# Reading a nanobody's grip on a helical target, one mutation at a time

The target is S23 ribosomal protein from Bacteria, and the binder is a nanobody, a single antibody domain that makes contact mostly through three loops, CDR1 to CDR3.

Target sequence: MRSHRQLTVWQRAIELAFAIYDLTKHFPPDEHFGLTSQLRRAAVSIPSNIAEGQSRDTRGEFRHFLGISRGSLAELQTQLVLAKGLHLGDPTAIDNCESLATEVTLMLIALQNSLPKQ

Starting binder: QVQLVESGGSLVQPGGSLRLSCAASGRTSDLRTMGWFRQAPGKEREFVAAITMRGGFTNYADSAKGRFTLSRDNTKNTVYLQMNSLKPDDTAVYYCAADRYYRLTSSFENADYWGQGTQVTVSS

Structure prediction before any mutation:
Amino acid sequence: MRSHRQLTVWQRAIELAFAIYDLTKHFPPDEHFGLTSQLRRAAVSIPSNIAEGQSRDTRGEFRHFLGISRGSLAELQTQLVLAKGLHLGDPTAIDNCESLATEVTLMLIALQNSLPKQ
Amino acid sequence: QVQLVESGGSLVQPGGSLRLSCAASGRTSDLRTMGWFRQAPGKEREFVAAITMRGGFTNYADSAKGRFTLSRDNTKNTVYLQMNSLKPDDTAVYYCAADRYYRLTSSFENADYWGQGTQVTVSS
Repeated sequence: MRSHRQLTVWQRAIELAFAIYDLTKHFPPDEHFGLTSQLRRAAVSIPSNIAEGQSRDTRGEFRHFLGISRGSLAELQTQLVLAKGLHLGDPTAIDNCESLATEVTLMLIALQNSLPKQ
Repeated sequence: QVQLVESGGSLVQPGGSLRLSCAASGRTSDLRTMGWFRQAPGKEREFVAAITMRGGFTNYADSAKGRFTLSRDNTKNTVYLQMNSLKPDDTAVYYCAADRYYRLTSSFENADYWGQGTQVTVSS
């Protein structure tokens, strides 16, 4: 039996979440319930749904949860565009988060394509 | 404001083993990725392995997979490269690198901090 902890995409998604927490740690207090909260929620959802899908009984269920992770990833990428445009946080940290997000997106697409459609 | 000091490089015979270490000192609380590159004479510097300081996730170059193991000391900012089944092709100067960002991919070539290197020579 394979654990989700062995999936490379899950590991990269965890790193993305760590990077988002590092980025948002120094966002202004006015963003506490704004972009800080939204970025962190999206970042946590991505590896969470990968793990949820891996725990399910069928490949179709797994594929479905990977789709949910991709939705959260698109949300996070949009929020990074906003953070960049609003000059929130370290721009090099934003670029690193964007690079990690792109890598996770490509891995999710590849993993979904390896699963049979229903 | 981070210094990286490599140690453990030496002359070994083919099939032998060697353990490299890299100790980070200075303002190390910001480090997120540490790893190893190597440069053989007349060749470009190439990625060997990297580990994230949080989570301990690793990535290895194809030439290192199955033979090299990268680990870290949880209480120190020190990483170790255990190199087994050494071949003459592994002869190089091994450089420690560290970065403030999570990078387990090719972009680690742009790491913020580099050591001076330690020589590994594999010959009979």

Residues are numbered sequentially along each chain, not by an antibody scheme. Every structure and binding effect described here is a model's prediction, not a laboratory result, and whether any of these designs really binds is unknown.

The site lies on two helical stretches of the target. One runs from Trp10 to Lys25, the other from Thr92 to Glu103. Greasy residues (Trp10, Ile14, Phe18, Ala93, Leu100) sit among acids (Glu15, Asp22, Glu103) and bases (Arg12, Lys25). In the starting model, the binder reaches them with Arg32 in CDR1, Thr52, Arg54 and Phe57 in CDR2, and Tyr101, Tyr102 and Leu104 in CDR3.

Each candidate below is compared with the running best at that point.

## The CDR1 arginine and the outer part of CDR3

Arg32 of the binder forms a salt bridge with the target's Asp22. Does Arg32 to Leu make this binder stickier to the target, as modelled?

Result: No, much less sticky by prediction. The starting design stays the running best. The model can't place the new complex reliably, so Leu32's contacts can't be read. A likely reason is that leucine has no charge to offer Asp22.

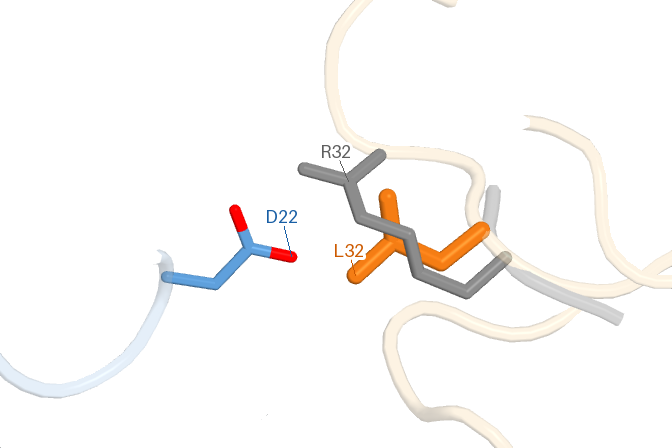
Arg32 to Leu near the target's Asp22, with the old side chain in gray, the new one in orange and the target in blue. Each close-up shows one of several predicted models, with close polar atoms joined by dashes; the discussion ignores those that don't recur across predictions.

In CDR3, the binder's Leu104 rests against the target's Arg12. How does Leu104 to Ser alter the way the binder is predicted to recognise the target?

Result: Predicted recognition is about unchanged, and the mutation is not carried forward. Ser104 makes only marginal contact with Arg12 and Glu103. Perhaps the leucine's single contact was worth little to begin with.

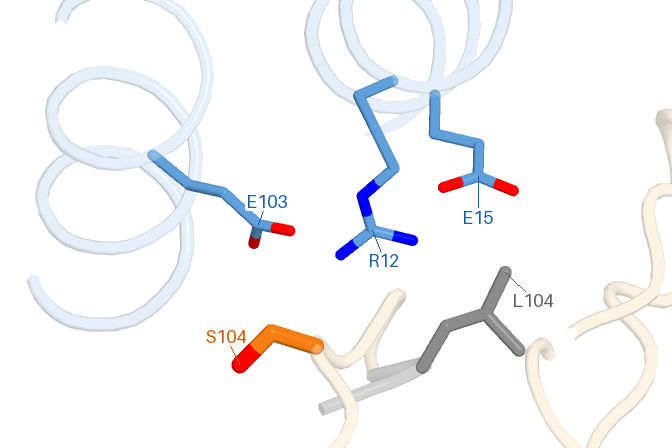
Leu104 to Ser, shown with the target's Arg12, Glu15 and Glu103.

## The tip of CDR2 and its neighbours in CDR3

Gly55 sits in CDR2 and has no side chain beyond a hydrogen; it just grazes the target's Phe18. Statement: Gly55 to Leu would impair predicted recognition of the target. True?

Result: Not true; recognition would improve, by prediction. Leu55 is carried forward in the new running best. It now lies against Phe18, probably adding greasy contact that glycine cannot supply. Elsewhere, Tyr102's backbone hydrogen bond moves from Asn96 to Arg12, and Leu104 lets go of Arg12.

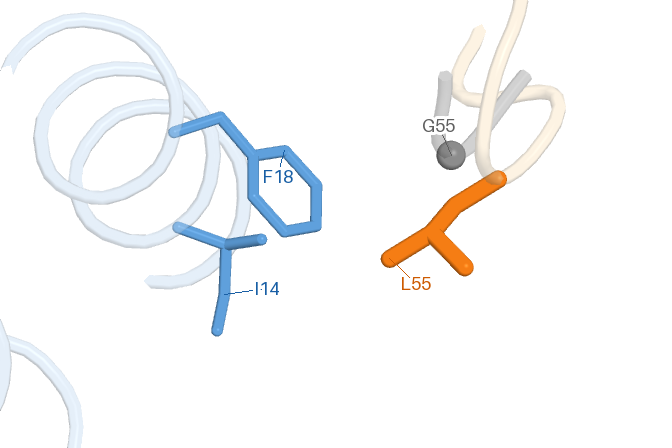
Gly55 to Leu beside the target's Ile14 and Phe18.

Tyr101, in CDR3, hydrogen-bonds to the target's Asp90 and packs against Thr92, Ala93 and Asn96. True or false: Tyr101 to Thr strengthens predicted binding to the target.

Result: False; predicted binding gets much weaker, and Tyr101 stays. Thr101 keeps only Asn96. New hydrogen bonds from Thr52 to Glu15 and from Tyr102 to Asp22 don't make up for it. Threonine is probably too small to cover this patch.

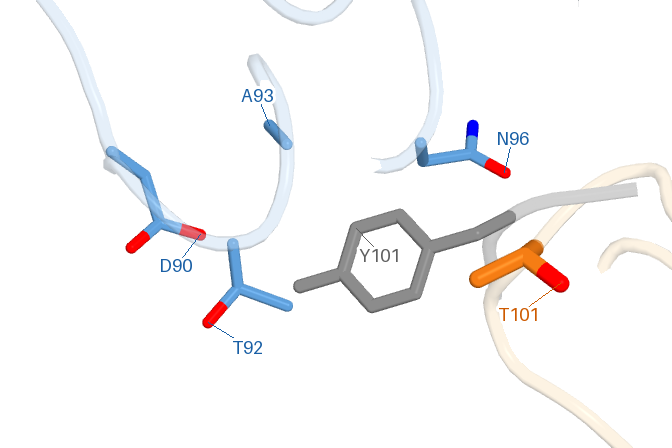
Tyr101 to Thr, with the target's Asp90, Thr92, Ala93 and Asn96.

With Leu55 in place, the binder's Leu104 has no lasting hold on the target. What's the effect of Leu104 to Ser on predicted binding in this new setting?

Result: Neutral, or close to it, by prediction. Leu104 stays in the running best. Ser104 gains a hydrogen bond to Ser99 and touches Leu100 and Glu103, while Thr105 hydrogen-bonds to Glu103. Tyr102's backbone bond to Arg12 disappears, which may offset some of the gain.

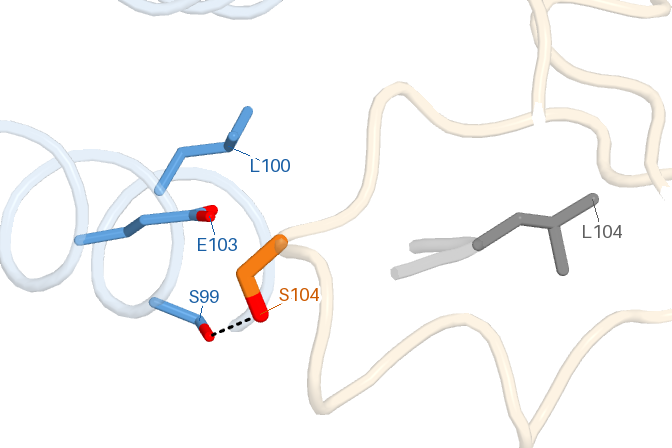
Leu104 to Ser, the old binder laid onto the new pose, near the target's Ser99, Leu100 and Glu103.

Leu55 of the running best leans on the target's Phe18. Does Leu55 to Ala make this binder stickier to the target, as modelled?

Result: No, about equally sticky by prediction, so Leu55 is kept. Ala55 has only slight contact with Glu15 and Phe18. Thr52 gains a hydrogen bond to Glu15, and Tyr102's backbone bond returns from Arg12 to Asn96. These shifts may compensate for the smaller side chain.

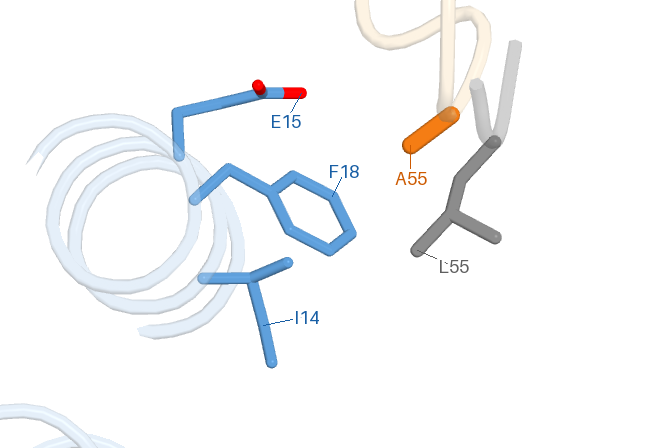
Leu55 to Ala beside the target's Ile14, Glu15 and Phe18.

## Where CDR2 and CDR3 share the surface

The next candidate combines Thr58 to Ser in CDR2 with Tyr101 to Lys and Thr105 to Gly in CDR3. Thr58 brushes the target's Gln11, Tyr101 holds Asp90, Thr92, Ala93 and Asn96, and Thr105 brushes Arg12. How do these mutations together alter predicted recognition?

Result: Recognition worsens greatly by prediction, and none is carried forward. Lys101 keeps only Asn96, while Ser58 and Gly105 have no stable contact. Losing tyrosine's broad ring is a plausible cause, but the three mutations can't be separated.

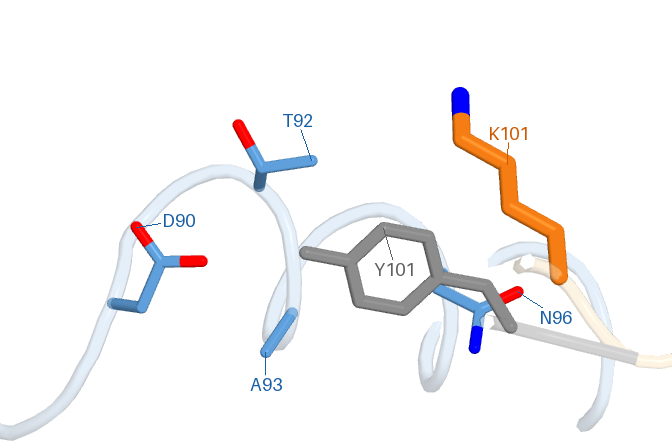
Tyr101 to Lys, with the target's Asp90, Thr92, Ala93 and Asn96.

In CDR2 of the running best, Arg54 packs against the target's Phe18 and forms a salt bridge with Asp22. Statement: Arg54 to Ile would impair predicted recognition of the target. True?

Result: True, recognition would be impaired, by prediction, and Arg54 stays. Ile54 still touches Phe18 but cannot pair with Asp22. Nearby, the binder's Phe57 loses Trp10 and Ile14, and new contacts from Thr52, Leu55 and Leu104 don't rescue the design. The disturbed Phe57 may matter as much as the lost charge.

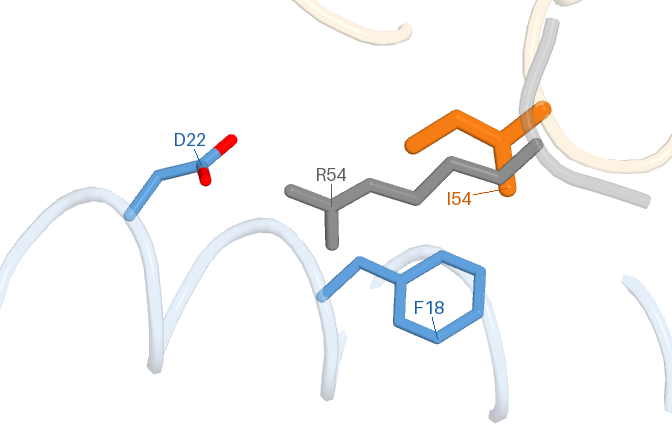
Arg54 to Ile near the target's Phe18 and Asp22.

Tyr101 of the running best still bonds to Asp90 and covers Thr92, Ala93 and Asn96. True or false: Tyr101 to Arg strengthens predicted binding to the target.

Result: False; predicted binding gets much weaker, and Tyr101 remains. Arg101 reaches Thr92 and Asn96 but loses Ala93 and the bond to Asp90. Size alone evidently isn't enough; a charged side chain probably suits the greasy part of this patch poorly.

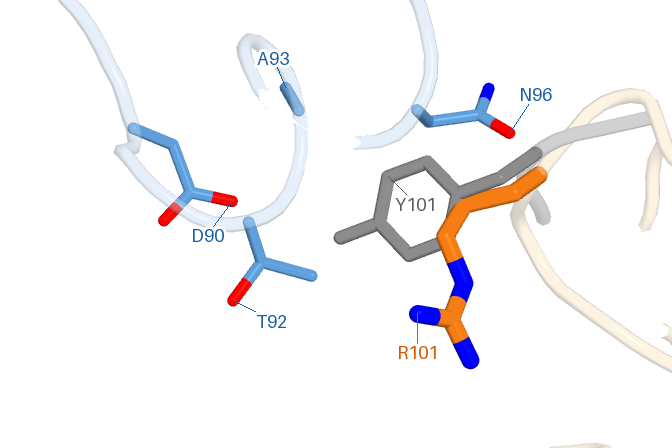
Tyr101 to Arg, with the target's Asp90, Thr92, Ala93 and Asn96.

Leu55 sits against the target's Phe18. What's the effect of Leu55 to Lys on predicted binding?

Result: Negative, and strongly so by prediction. Leu55 stays. The modelled placement is too uncertain to say what Lys55 touches. Lysine's charge is likely a poor match for greasy Phe18.

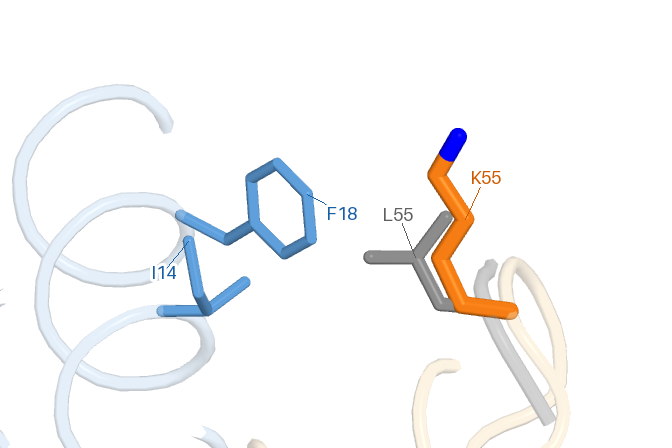
Leu55 to Lys, the variant laid onto the earlier design's pose, beside the target's Ile14 and Phe18.

Another candidate joins Arg54 to Ile, Tyr101 to Thr and Tyr102 to Ala. Arg54 holds Phe18 and Asp22, and Tyr101 covers the Asp90 to Asn96 patch. Tyr102 packs against the target's Glu15, Phe18, Ala19 and Leu100, with a backbone hydrogen bond to Arg12. Do these mutations make this binder stickier, as modelled?

Result: No, far less sticky by prediction, and all three are dropped. No dependable pose emerges, so the new contacts are unknown. Trading two aromatic rings for small side chains probably strips away much of the packing, though the share of each mutation is unclear.

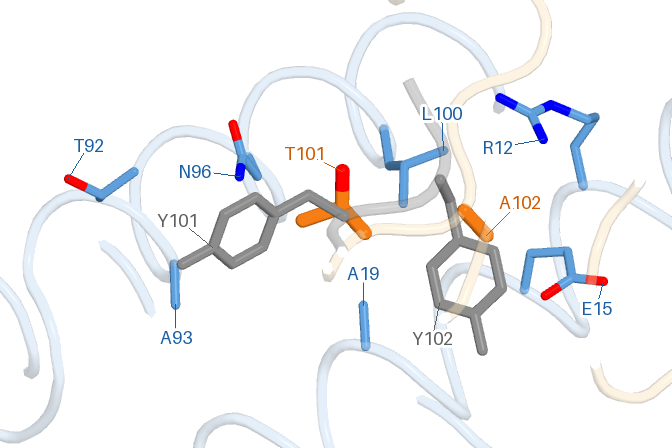
Tyr102 to Ala and Tyr101 to Thr, with the target's Arg12, Glu15, Ala19, Thr92, Ala93, Asn96 and Leu100.

A further candidate combines Thr52 to Ser, Arg54 to Gln and Leu104 to Ser. Thr52 packs against the target's Glu15, Arg54 holds Phe18 and Asp22, and Leu104 has no lasting contact. How do these mutations together alter predicted recognition?

Result: Recognition improves by prediction, and all three are carried forward. Ser52 adds a hydrogen bond to Glu15, and Ser104 bonds to Ser99 and touches Leu100 and Glu103. Leu55 spreads onto Ile14 and Glu15. Gln54 gives up the salt bridge and barely meets Phe18. The added polar contacts may outweigh that loss, but the mutations are not tested apart here.

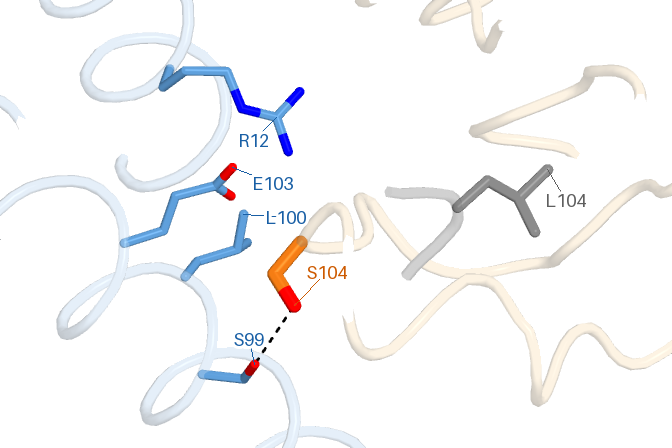
Leu104 to Ser, the old binder laid onto the new pose, near the target's Arg12, Ser99, Leu100 and Glu103.

## The CDR3 core and the CDR2 aromatic

This candidate joins Tyr102 to Ala, Arg103 to Leu and Ser107 to Thr, all in CDR3. Tyr102 packs against the target's Glu15, Phe18 and Ala19, and its backbone bonds to Asn96. Arg103 skims Asn96 and Leu100, and Ser107 hydrogen-bonds to Asn96. Statement: these mutations would impair predicted recognition. True?

Result: True, recognition would be badly impaired, by prediction, and none is kept. The model is too unsure of the pose to show what replaces the old contacts. The loss of Tyr102's large ring is a likely contributor, though not an isolated one.

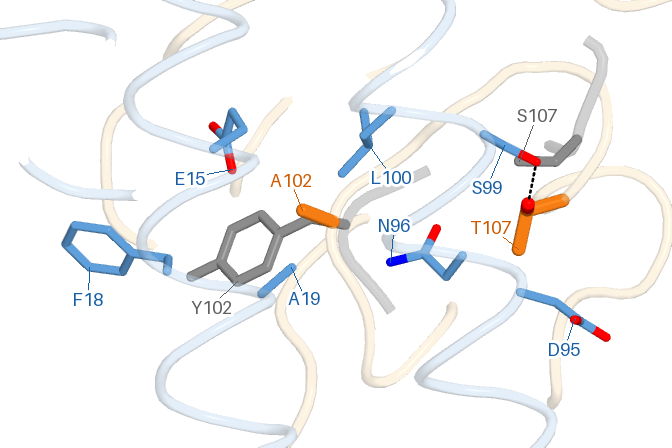
Tyr102 to Ala and Ser107 to Thr, with the target's Glu15, Phe18, Ala19, Asp95, Asn96, Ser99 and Leu100.

Three CDR2 mutations come next: Ser52 to His, Phe57 to Tyr and Thr58 to His. Ser52 bonds to and packs on the target's Glu15, Phe57 covers Trp10, Gln11, Ile14 and Glu15, and Thr58 lightly touches Gln11. True or false: together they strengthen predicted binding.

Result: False; predicted binding gets much weaker, and none is carried forward. Tyr57 keeps all four of Phe57's contacts, but His52 loses the hydrogen bond to Glu15. In CDR3, Tyr102 and Ser107 lose their bonds to Asn96. Bulkier histidine may push the loops out of register, but the culprit can't be singled out.

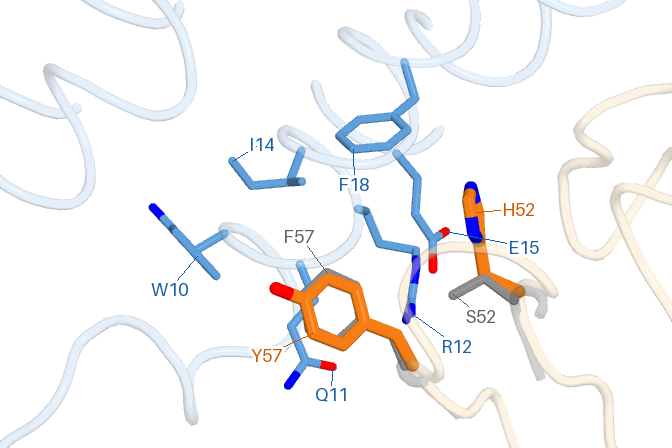
Phe57 to Tyr and Ser52 to His, with the target's Trp10, Gln11, Arg12, Ile14, Glu15 and Phe18.

The next set is Arg32 to Gly, Arg103 to Leu and Thr105 to Ile. Arg32 pairs with the target's Asp22, though it also sits near like-charged Lys25. Arg103 skims Asn96 and Leu100, and Thr105 hydrogen-bonds to Glu103 through both side chain and backbone. What's their joint effect on predicted binding?

Result: Negative, by a large predicted margin, and the running best is unchanged. With no trustworthy pose, the new contacts stay unknown. The set removes two positive charges and a polar side chain facing an acid-bearing surface, a plausible but unseparated cause.

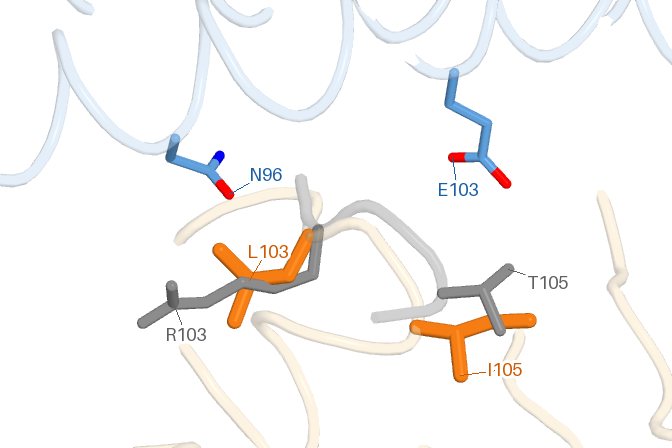
Arg103 to Leu and Thr105 to Ile, the variant laid onto the earlier design's pose, near the target's Asn96 and Glu103.

Phe57, in CDR2, spans the target's Trp10, Gln11, Ile14 and Glu15. Does Phe57 to Val make this binder stickier to the target, as modelled?

Result: No, much less sticky by prediction, so Phe57 stays. Val57 retains only Gln11, and Leu55 loses Glu15. Valine is greasy too, but it is probably too small to fill the space of the aromatic ring.

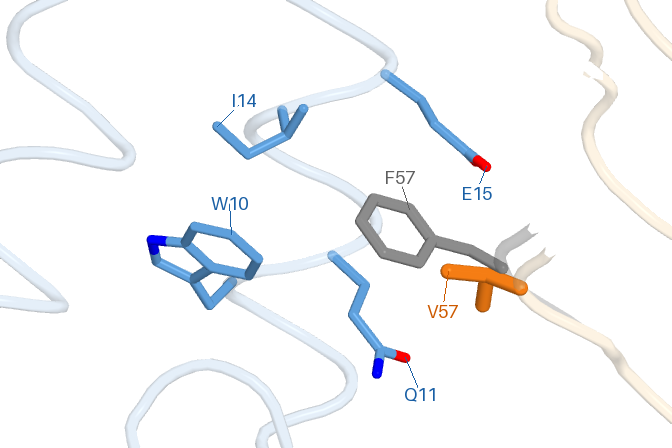
Phe57 to Val, with the target's Trp10, Gln11, Ile14 and Glu15.

Tyr101 now bonds to the target's Asp90 and packs against Thr92 and Ala93. How does Tyr101 to Leu alter predicted recognition of the target?

Result: Recognition improves by prediction, and Leu101 is carried forward. It gives up Asp90 and Thr92, keeps Ala93 and gains Asn96, while Ser106 forms a hydrogen bond to Ser99. An uncharged, greasy side chain of fair size probably suits Ala93 well.

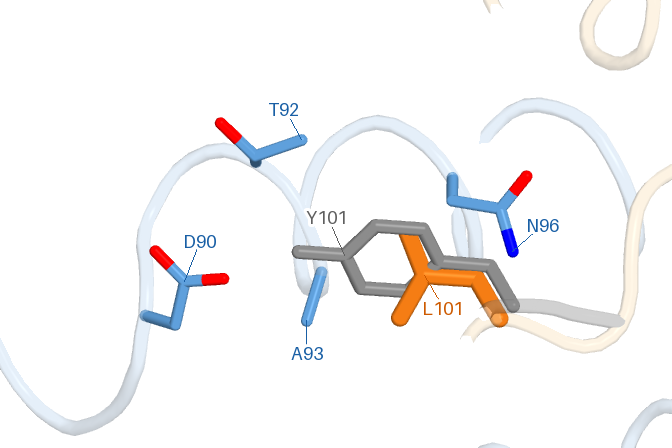
Tyr101 to Leu, with the target's Asp90, Thr92, Ala93 and Asn96.

This last candidate is the overall best, predicted to bind far better than the starting design. It carries Thr52 to Ser, Arg54 to Gln, Gly55 to Leu, Tyr101 to Leu and Leu104 to Ser.

Final binder: QVQLVESGGSLVQPGGSLRLSCAASGRTSDLRTMGWFRQAPGKEREFVAAISMQLGFTNYADSAKGRFTLSRDNTKNTVYLQMNSLKPDDTAVYYCAADRLYRSTSSFENADYWGQGTQVTVSS

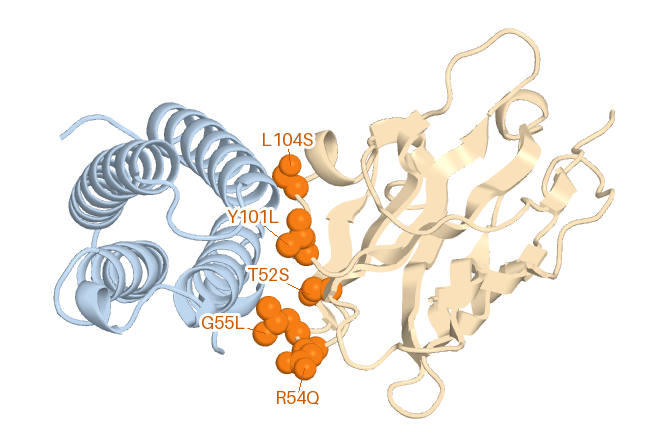
The whole final complex, target pale blue and binder pale orange, with the side chains that differ from the start as orange spheres.

## What this target wants from a binder

The predictions favor a greasy CDR2 edge against the first helical stretch. Position 57 needs a large aromatic: phenylalanine holds Trp10 and Ile14, and valine falls well short. Tyrosine there was modelled only alongside other mutations, so it remains open. At position 55, leucine is favored over glycine, alanine does about as well as leucine, and lysine is strongly disfavored.

At position 101, facing Ala93 and Asn96, the predictions favor leucine, then tyrosine. Threonine and arginine fare far worse, and so does lysine, though only in a combination. The hydrogen bond to Asp90 looks dispensable, since the leucine design lacks it.

Arg32 is best kept for its salt bridge with Asp22. Tyr102 also looks worth keeping, though its loss was only modelled together with other changes. At position 54, isoleucine is disfavored, while glutamine is accepted within a favorable trio. Small polar serines at 52 and 104 suit Glu15 and Ser99 in that same trio, but serine at 104 is about neutral alone.

Overall, the predictions favor greasy side chains over greasy patches and polar ones beside Glu15, Ser99 and Glu103. They advise against putting charge at positions 55 and 101, or shrinking the side chain at 57.